The binder in this study, a nanobody, covers a surface made mostly of loops, with a short piece of helix, that mixes aromatic, aliphatic and charged side chains. This surface belongs to a 4Fe-4S ferredoxin-type domain-containing protein from a Candidatus Bathyarchaeota archaeon. All structures and effects described here come from a structural model and, though plausible, are unverified by experiment.

Target sequence: MTSEKSYILTEKCKRCEVCPPIQACPSKAFYRFDPDYPPVVDLEMCLGCGTCVETCPHKAVILKKPA

Starting nanobody: QVQLVESGGGLVQAGDSLRLSCAASGRTSSRDFMGWFRQALGKEREFVAVIDVRLGLTYYTDSVKGRFTISRDNAKNTVYLQMNSLKPEDTAVYYCARINPDYIGYLSSERNVDYWGQGTQVTVSS

A model of the two together, with the target as the first chain:
């Protein structure tokens, strides 16, 4: 595993009404079940581009190697 | 086109269990979200549970957490709702749903459903 993928730090996620990473992700790898739930990252769709790291205003998204 | 066929509804007593099944046929996408909604007489249809069929992740409305379990059998293209400790307020028509993979907002919103089953009645007597 040499590619980094998006990972959500749930302790930093503020569950914003509009989640910028969901709108900005070019491969649509982010989705949400419900407003009170953090987004989920589909690792197979994630391109590792880092757009989500820059677009989350609470710095709740990082890049890391999947387990 | 997707076709959804529910089964497993019926009349039971409070405290009983039922398992609903939803067999899916037709085309699927890489983002495959399935769920259950229910509508009691005189009320709006409400979200019950959703599953990401590919990843197995689930989410439930608060009133069923700990009692209902959504699951899948990908070999059979079937999603289940195991309903334990049923209460009279669980009485409703239960609808299987496929969520539009290009949804707007949240997966728990019925506005994002692109295919509905015909519904199966669950009646829980006291």
């Amino acid at each position: 595993m040499t590619s980094e993928k998006s990972y959500i730090l749930t302790e930093k996620c503020k569950r914003c009404e509009v989640c910028p990473p969901i709108q900005a992700c070019p491969s649509k790898a982010f989705y949400r079940f419900d407003p009170d739930y953090p987004p989920v990252v589909d690792l197979e769709m994630c391109l590792g581009c880092g757009t989500c790291v820059e677009t989350c205003p609470h710095k709740a998204v990082i890049l890391k190697k999947p387990a | 086109q997707v076709q959804l066929v529910e089964s497993g509804g019926g009349l039971v007593q409070a405290g009983d269990s039922l398992r609903l099944s939803c067999a899916a046929s037709g085309r699927t996408s890489s983002r495959d979200f399935m769920g259950w909604f229910r509508q009691a007489l005189g009320k709006e249809r409400e979200f019950v549970a959703v599953i990401d069929v590919r990843l197995g992740l689930t989410y439930y409305t608060d009133s069923v957490k700990g009692r209902f379990t959504i699951s899948r059998d990908n070999a059979k293209n079937t999603v289940y709702l195991q309903m334990n400790s049923l209460k009279p307020e669980d009485t409703a028509v239960y609808y299987c749903a496929r969520i539009n993979p290009d949804y707007i907002g949240y997966l728990s919103s019925e506005r994002n459903v692109d295919y509905w089953g015909q519904g199966t009645q669950v009646t829980v007597s006291s």

Residues are numbered sequentially along each chain, not by an antibody scheme. Each variant is built on the working design, the best one so far, and compared with it. The starting nanobody has no reliable modelled position on the target, so its contacts cannot be described.

The first variant is Arg31Glu, which reverses a charge in the binder's CDR1. Introducing it is predicted to leave affinity for the target about the same. The binder's position remains uncertain, so the result says little about which charge suits this site. Arg31 stays.

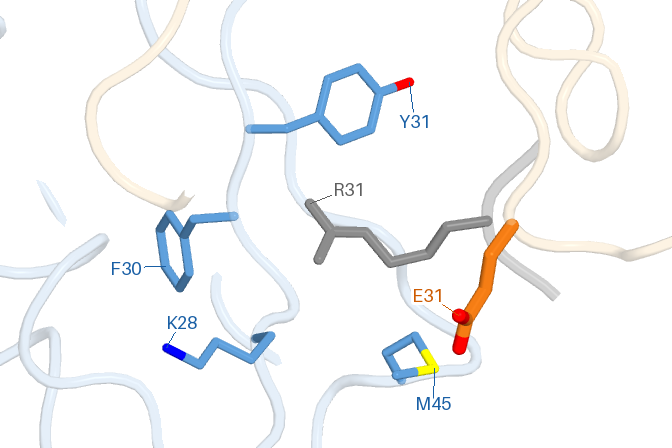
Arg31Glu near target Lys28, Phe30, Tyr31 and Met45, with the old side chain in gray, the new one in orange and target residues in blue, as in all the close-ups. Throughout, dashed lines are the polar contacts of just the one model drawn; the text goes by what most predictions agree on, which may be fewer bonds.

Arg54Asn exchanges a long, positive side chain in CDR2 for a shorter, neutral one. Carrying it, the modelled complex appears about as stable as that of the working design. Neither residue can be assigned a dependable partner, and the arginine is retained.

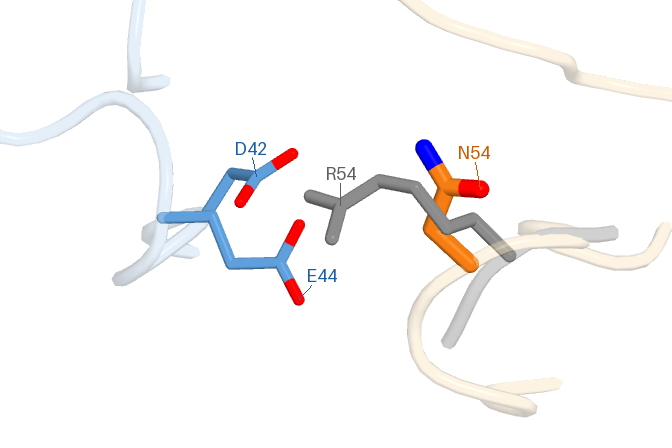
Arg54Asn with target Asp42 and Glu44.

The binder is next altered by Tyr103Val/Tyr106Pro, which removes two aromatic rings from CDR3. Its predicted grip on the target is loosened, and its placement is still unresolved. Proline restricts the backbone and lacks an amide hydrogen, which may disturb the loop, but the two replacements cannot be judged separately. The pair is dropped.

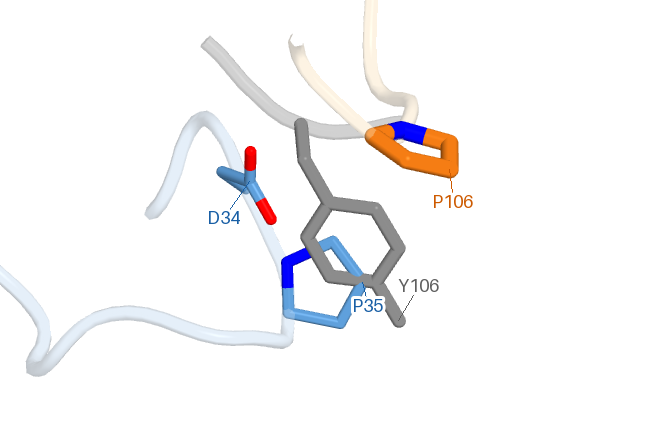
Tyr106Pro beside target Asp34 and Pro35, with the old binder laid onto the new pose.

Phe33Gly takes away an entire side chain in the binder's CDR1. Introducing it lowers the predicted affinity. There are no trustworthy contacts to explain this, though losing a large hydrophobic group and adding backbone flexibility could both be costly. The binder keeps its phenylalanine.

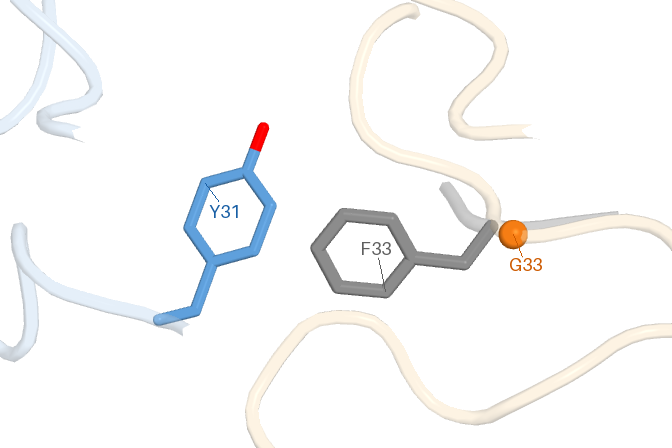
Binder Phe33Gly beside target Tyr31.

Tyr103Trp/Leu107Ile enlarges one CDR3 ring and moves the branch point of a nearby aliphatic side chain. With this pair, the complex appears about as stable in the model as before. The nanobody still has no settled position, so this is weak evidence that either site tolerates change. Neither replacement is kept.

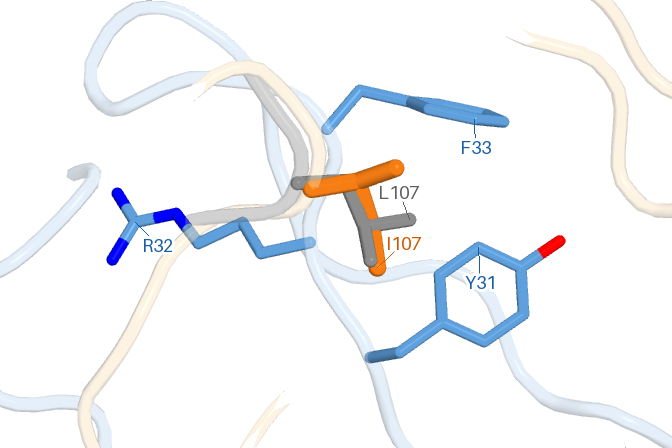
Leu107Ile with target Tyr31, Arg32 and Phe33.

Tyr59Leu alters CDR2, replacing a tyrosine whose contacts are likewise unknown with a smaller, aliphatic residue. The binder's predicted grip is tightened, and the model now places it on the target with some confidence. Leu59 rests against target Phe33, Asp34 and Tyr37. A compact hydrophobic side chain probably fits beside these two rings more easily than a long, rigid tyrosine does. This variant becomes the working design.

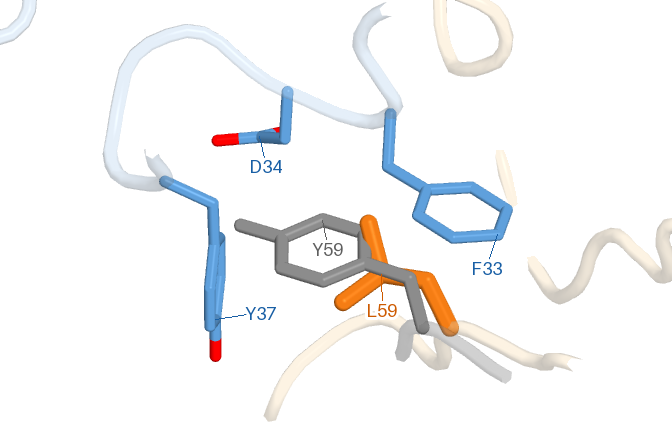
Tyr59Leu with target Phe33, Asp34 and Tyr37.

Ser108Lys changes a CDR3 serine that pairs its backbone with that of target Phe33 and makes further hydrogen bonds to the Phe33 backbone and to target Asp34. Introducing the lysine sharply lowers the predicted affinity, and the binder no longer has a dependable position. A positive charge next to an aspartate might look attractive, but lysine probably cannot reproduce the short-range bonds of the serine hydroxyl. Ser108 stays.

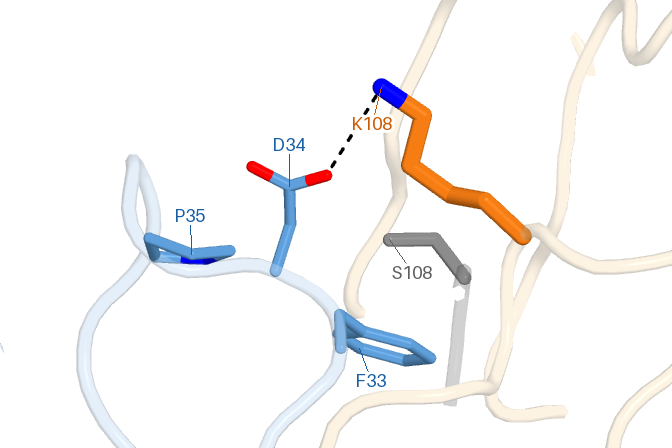
Ser108Lys with target Phe33, Asp34 and Pro35.

Ile104Thr concerns a CDR3 residue that leans on Gln23 in the target's helix. Carrying it, the modelled complex appears more stable than that of the working design. Thr104 makes no consistent contact with the target in this variant, so the contacts do not explain the gain. A smaller, more polar residue may simply be more comfortable at a partly exposed site. The threonine is carried forward.

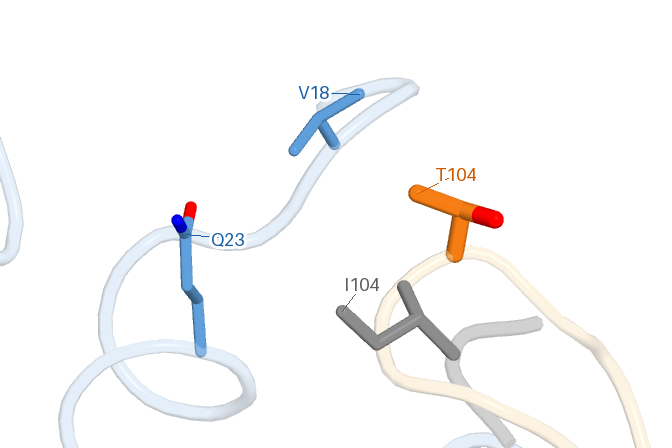
Ile104Thr near target Val18 and Gln23.

Asp52His/Leu107Tyr changes both CDR2 and CDR3. Binder Asp52 lies against target Tyr31 and hydrogen-bonds to it, while sitting close to the like charge of target Asp42. Binder Leu107 nestles against target Tyr31 and Phe33 and forms backbone hydrogen bonds with target Arg32 and Phe33. The predicted grip is greatly loosened, and the binding arrangement becomes uncertain. Either new ring could crowd the area around target Tyr31, and any relief of charge repulsion apparently fails to compensate. The pair is discarded.

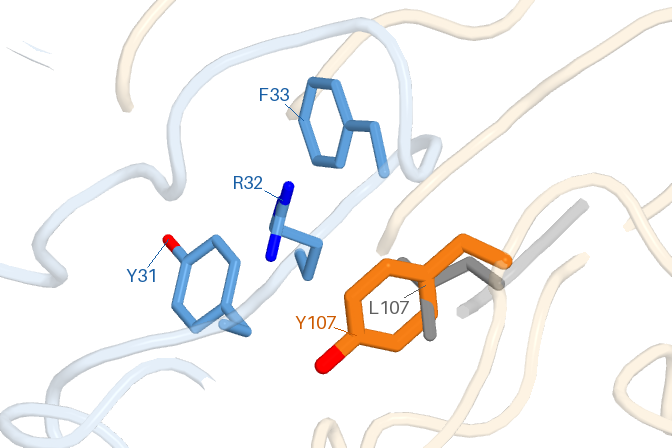
Leu107Tyr with target Tyr31, Arg32 and Phe33.

Ile99Tyr/Tyr103Val adds a ring at one CDR3 position and removes one at another. Ile99 has no lasting contact with the target, whereas Tyr103 touches Ile22 and Gln23 of the target's helix. Introducing the pair raises the predicted affinity. Neither new residue touches the target consistently, so the benefit may come indirectly through the shape of the loop, and it cannot be credited to either alone. Tyr103Val was also in the earlier, unfavorable pair with Tyr106Pro, a reminder that a combined result is no verdict on each member. Tyr99 and Val103 join the working design.

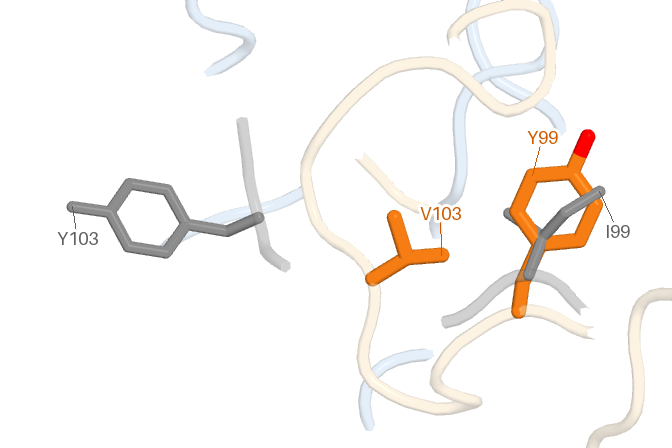
Ile99Tyr/Tyr103Val with the old binder laid onto the new pose and no target residue close enough to be drawn.

In Arg31Leu/Asp52Thr, two charged binder residues become neutral. Arg31 hydrogen-bonds to the backbone of target Lys28 and lies along target Lys28, Tyr31 and Met45. Asp52 still bonds to target Tyr31, near target Asp42. Carrying the pair, the modelled complex appears far less stable, and its geometry is no longer reliable. Leucine has no side-chain hydrogen-bond donor, and threonine may not reach the tyrosine as aspartate does. Both variants that replace Asp52 fare badly, which suggests that it matters, although each includes a second change. The original residues remain.

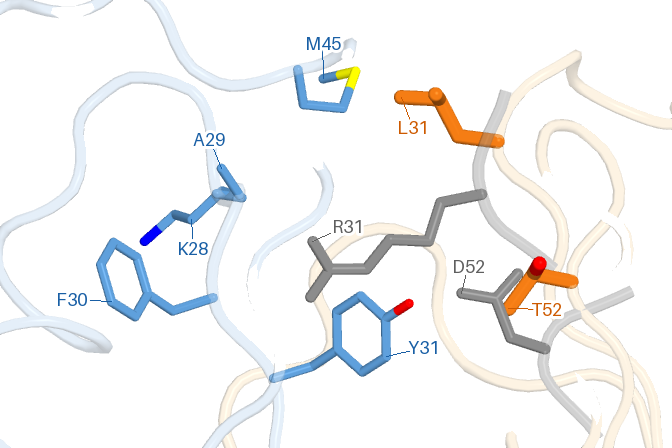
Arg31Leu/Asp52Thr with target Lys28, Ala29, Phe30, Tyr31 and Met45.

The binder is then altered in CDR2 by Leu57Met/Thr58Tyr. Leu57 sits against target Phe33 and Val40, while Thr58 only grazes that phenylalanine. The predicted grip stays much as it was. Met57 meets the same partners as the leucine, and Tyr58 remains marginal. Position 57 seems to accept either flexible hydrophobic side chain, while 58 probably points mostly away from the interface. The working design is unchanged.

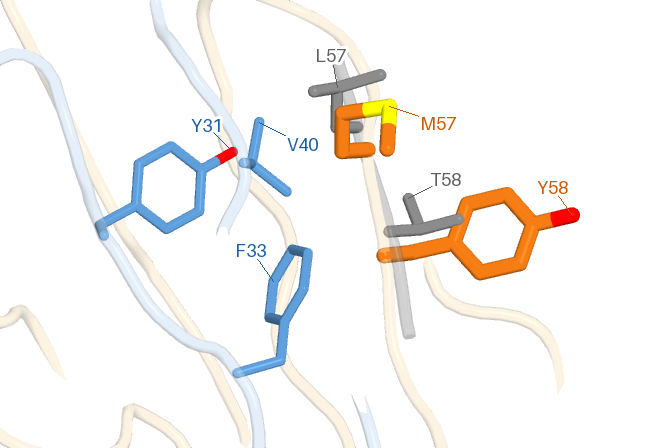
Leu57Met/Thr58Tyr with target Tyr31, Phe33 and Val40.

Tyr106Phe/Leu107Val trims two neighbors in CDR3. Tyr106 hydrogen-bonds to the backbone of target Glu17 and spreads over the target's Arg32 to Pro35 stretch. Leu107 contacts target Tyr31 and Phe33 and pairs with the adjoining backbone. Introducing these replacements greatly lowers the predicted affinity and leaves the binder without a clear placement. The lost hydroxyl could be responsible, as could the shorter valine, which branches close to the backbone. This variant alone cannot distinguish them, and it is set aside.

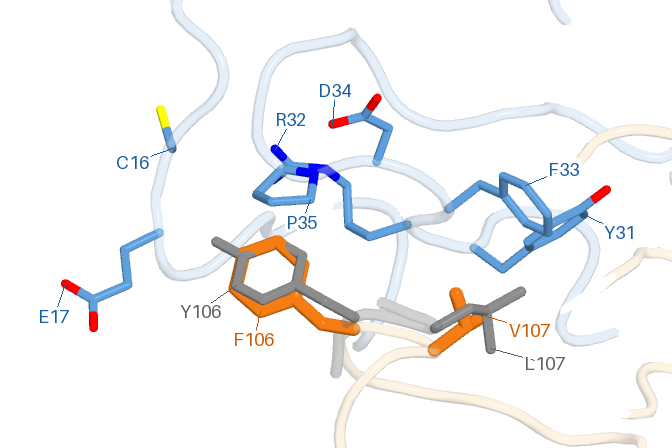
Tyr106Phe/Leu107Val with target Cys16, Glu17 and Tyr31 through Pro35.

Tyr106Phe/Asp114Ala removes the same hydroxyl, the one bonded to target Glu17, along with a CDR3 aspartate that has no regular contact with the target. With this pair, the modelled complex appears more stable than that of the working design. Phe106 loses the hydrogen bond but lies against target Glu17, Arg32, Phe33, Asp34 and Pro35, while Ala114 makes no steady contact. The ring therefore seems to matter more than the hydroxyl, and Leu107Val becomes the likelier cause of the preceding loss. Removing a negative charge could also help against this partly acidic surface, so the gain belongs to the pair. Both replacements are adopted.

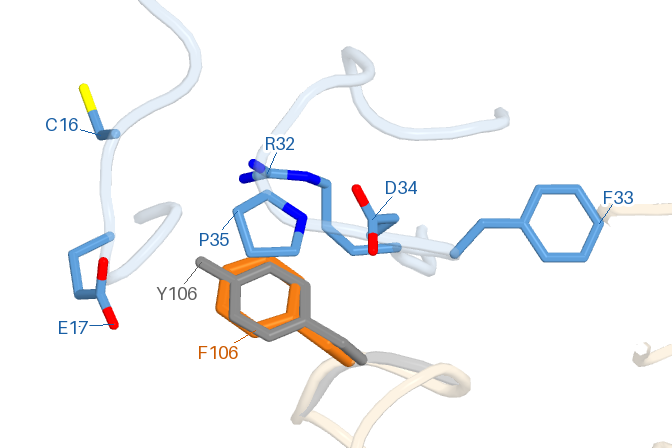
Tyr106Phe with target Cys16, Glu17 and Arg32 through Pro35.

Leu55Phe alters a CDR2 residue that rests on target Asp42. The binder's predicted grip is greatly loosened, and the model can no longer position it with confidence. A broad, rigid ring probably fits poorly where leucine does, and it offers little to the nearby carboxylate. Leu55 stays.

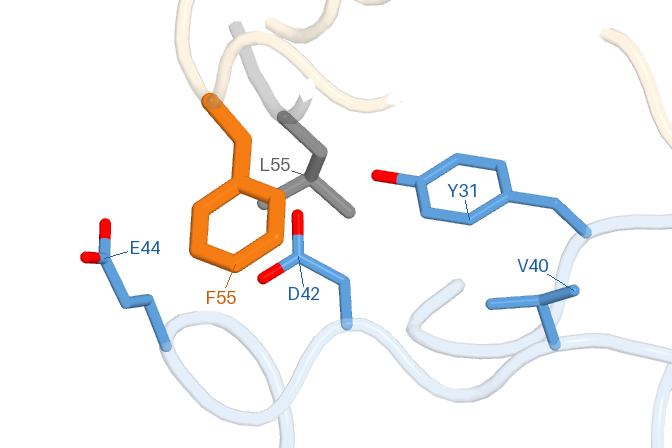
Leu55Phe with target Tyr31, Val40, Asp42 and Glu44.

Val50Ala shortens a CDR2 side chain that touches target Phe33. Introducing it keeps the predicted affinity about the same. Ala50 still reaches the ring, suggesting that a small nonpolar group is enough here. With no clear gain, the valine is retained.

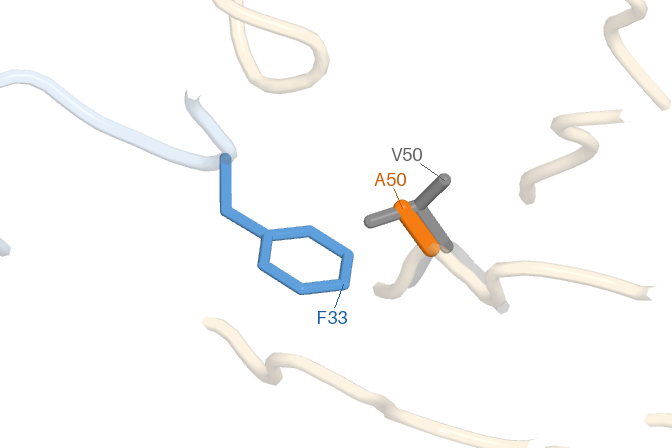
Val50Ala beside target Phe33.

Ser108Gly removes the side chain of the serine that hydrogen-bonds to target Phe33 and Asp34 and also presses against that aspartate. Carrying it, the modelled complex appears far less stable and loses its defined arrangement. Glycine cannot crowd the site, so excess bulk is not a shared explanation for this result and the one with lysine. Both remove the hydroxyl, which probably secures the loop to the target. Ser108 is kept.

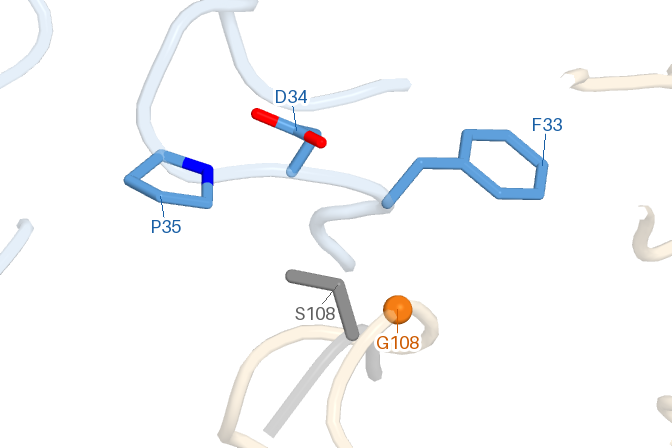
Ser108Gly with target Phe33, Asp34 and Pro35.

The best design overall carries Tyr59Leu/Ile99Tyr/Tyr103Val/Ile104Thr/Tyr106Phe/Asp114Ala. It is predicted to bind far better than the starting nanobody, although confidence in its modelled interface is only moderate.

Final nanobody: QVQLVESGGGLVQAGDSLRLSCAASGRTSSRDFMGWFRQALGKEREFVAVIDVRLGLTLYTDSVKGRFTISRDNAKNTVYLQMNSLKPEDTAVYYCARYNPDVTGFLSSERNVAYWGQGTQVTVSS

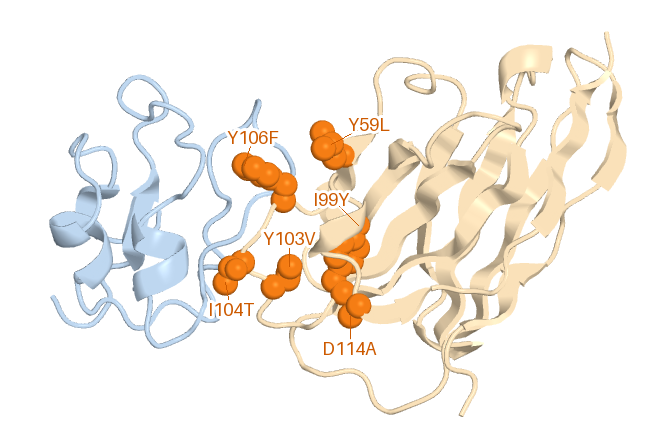
The whole final complex, with the target in pale blue, the binder in pale orange and the side chains that differ from the start as orange spheres.

Taken together, the predictions favor a binder built around the target's loop from Tyr31 to Pro35. In CDR3, this means an aromatic ring at 106, leucine at 107 and serine at 108, with the latter two pairing their backbones with the target's. Target Phe33 is further enclosed by aliphatic binder side chains: valine or alanine at 50, leucine or methionine at 57, and leucine at 59. Target Tyr31 is met by the binder's own Phe33 and by a hydrogen bond from Asp52, which appears worth keeping despite the nearby negative charge.

Around this core in the final model, binder Arg31 bonds to the backbone of target Lys28, and binder Asp102 touches the same lysine. Binder Arg54 forms salt bridges with target Asp42 and Glu44, though its replacement was tested only before the binder had a settled position. Toward the helix, where binder Thr104 now touches target Ile22, large side chains at 103 and 104 appear unnecessary.

The predictions most clearly discourage removing the hydroxyl at binder position 108 or placing a ring at 55, and they also disfavor glycine at binder position 33. On the weaker evidence of paired replacements, they argue against tyrosine or valine at 107, proline at 106, and giving up the polar contacts of binder Arg31 and Asp52.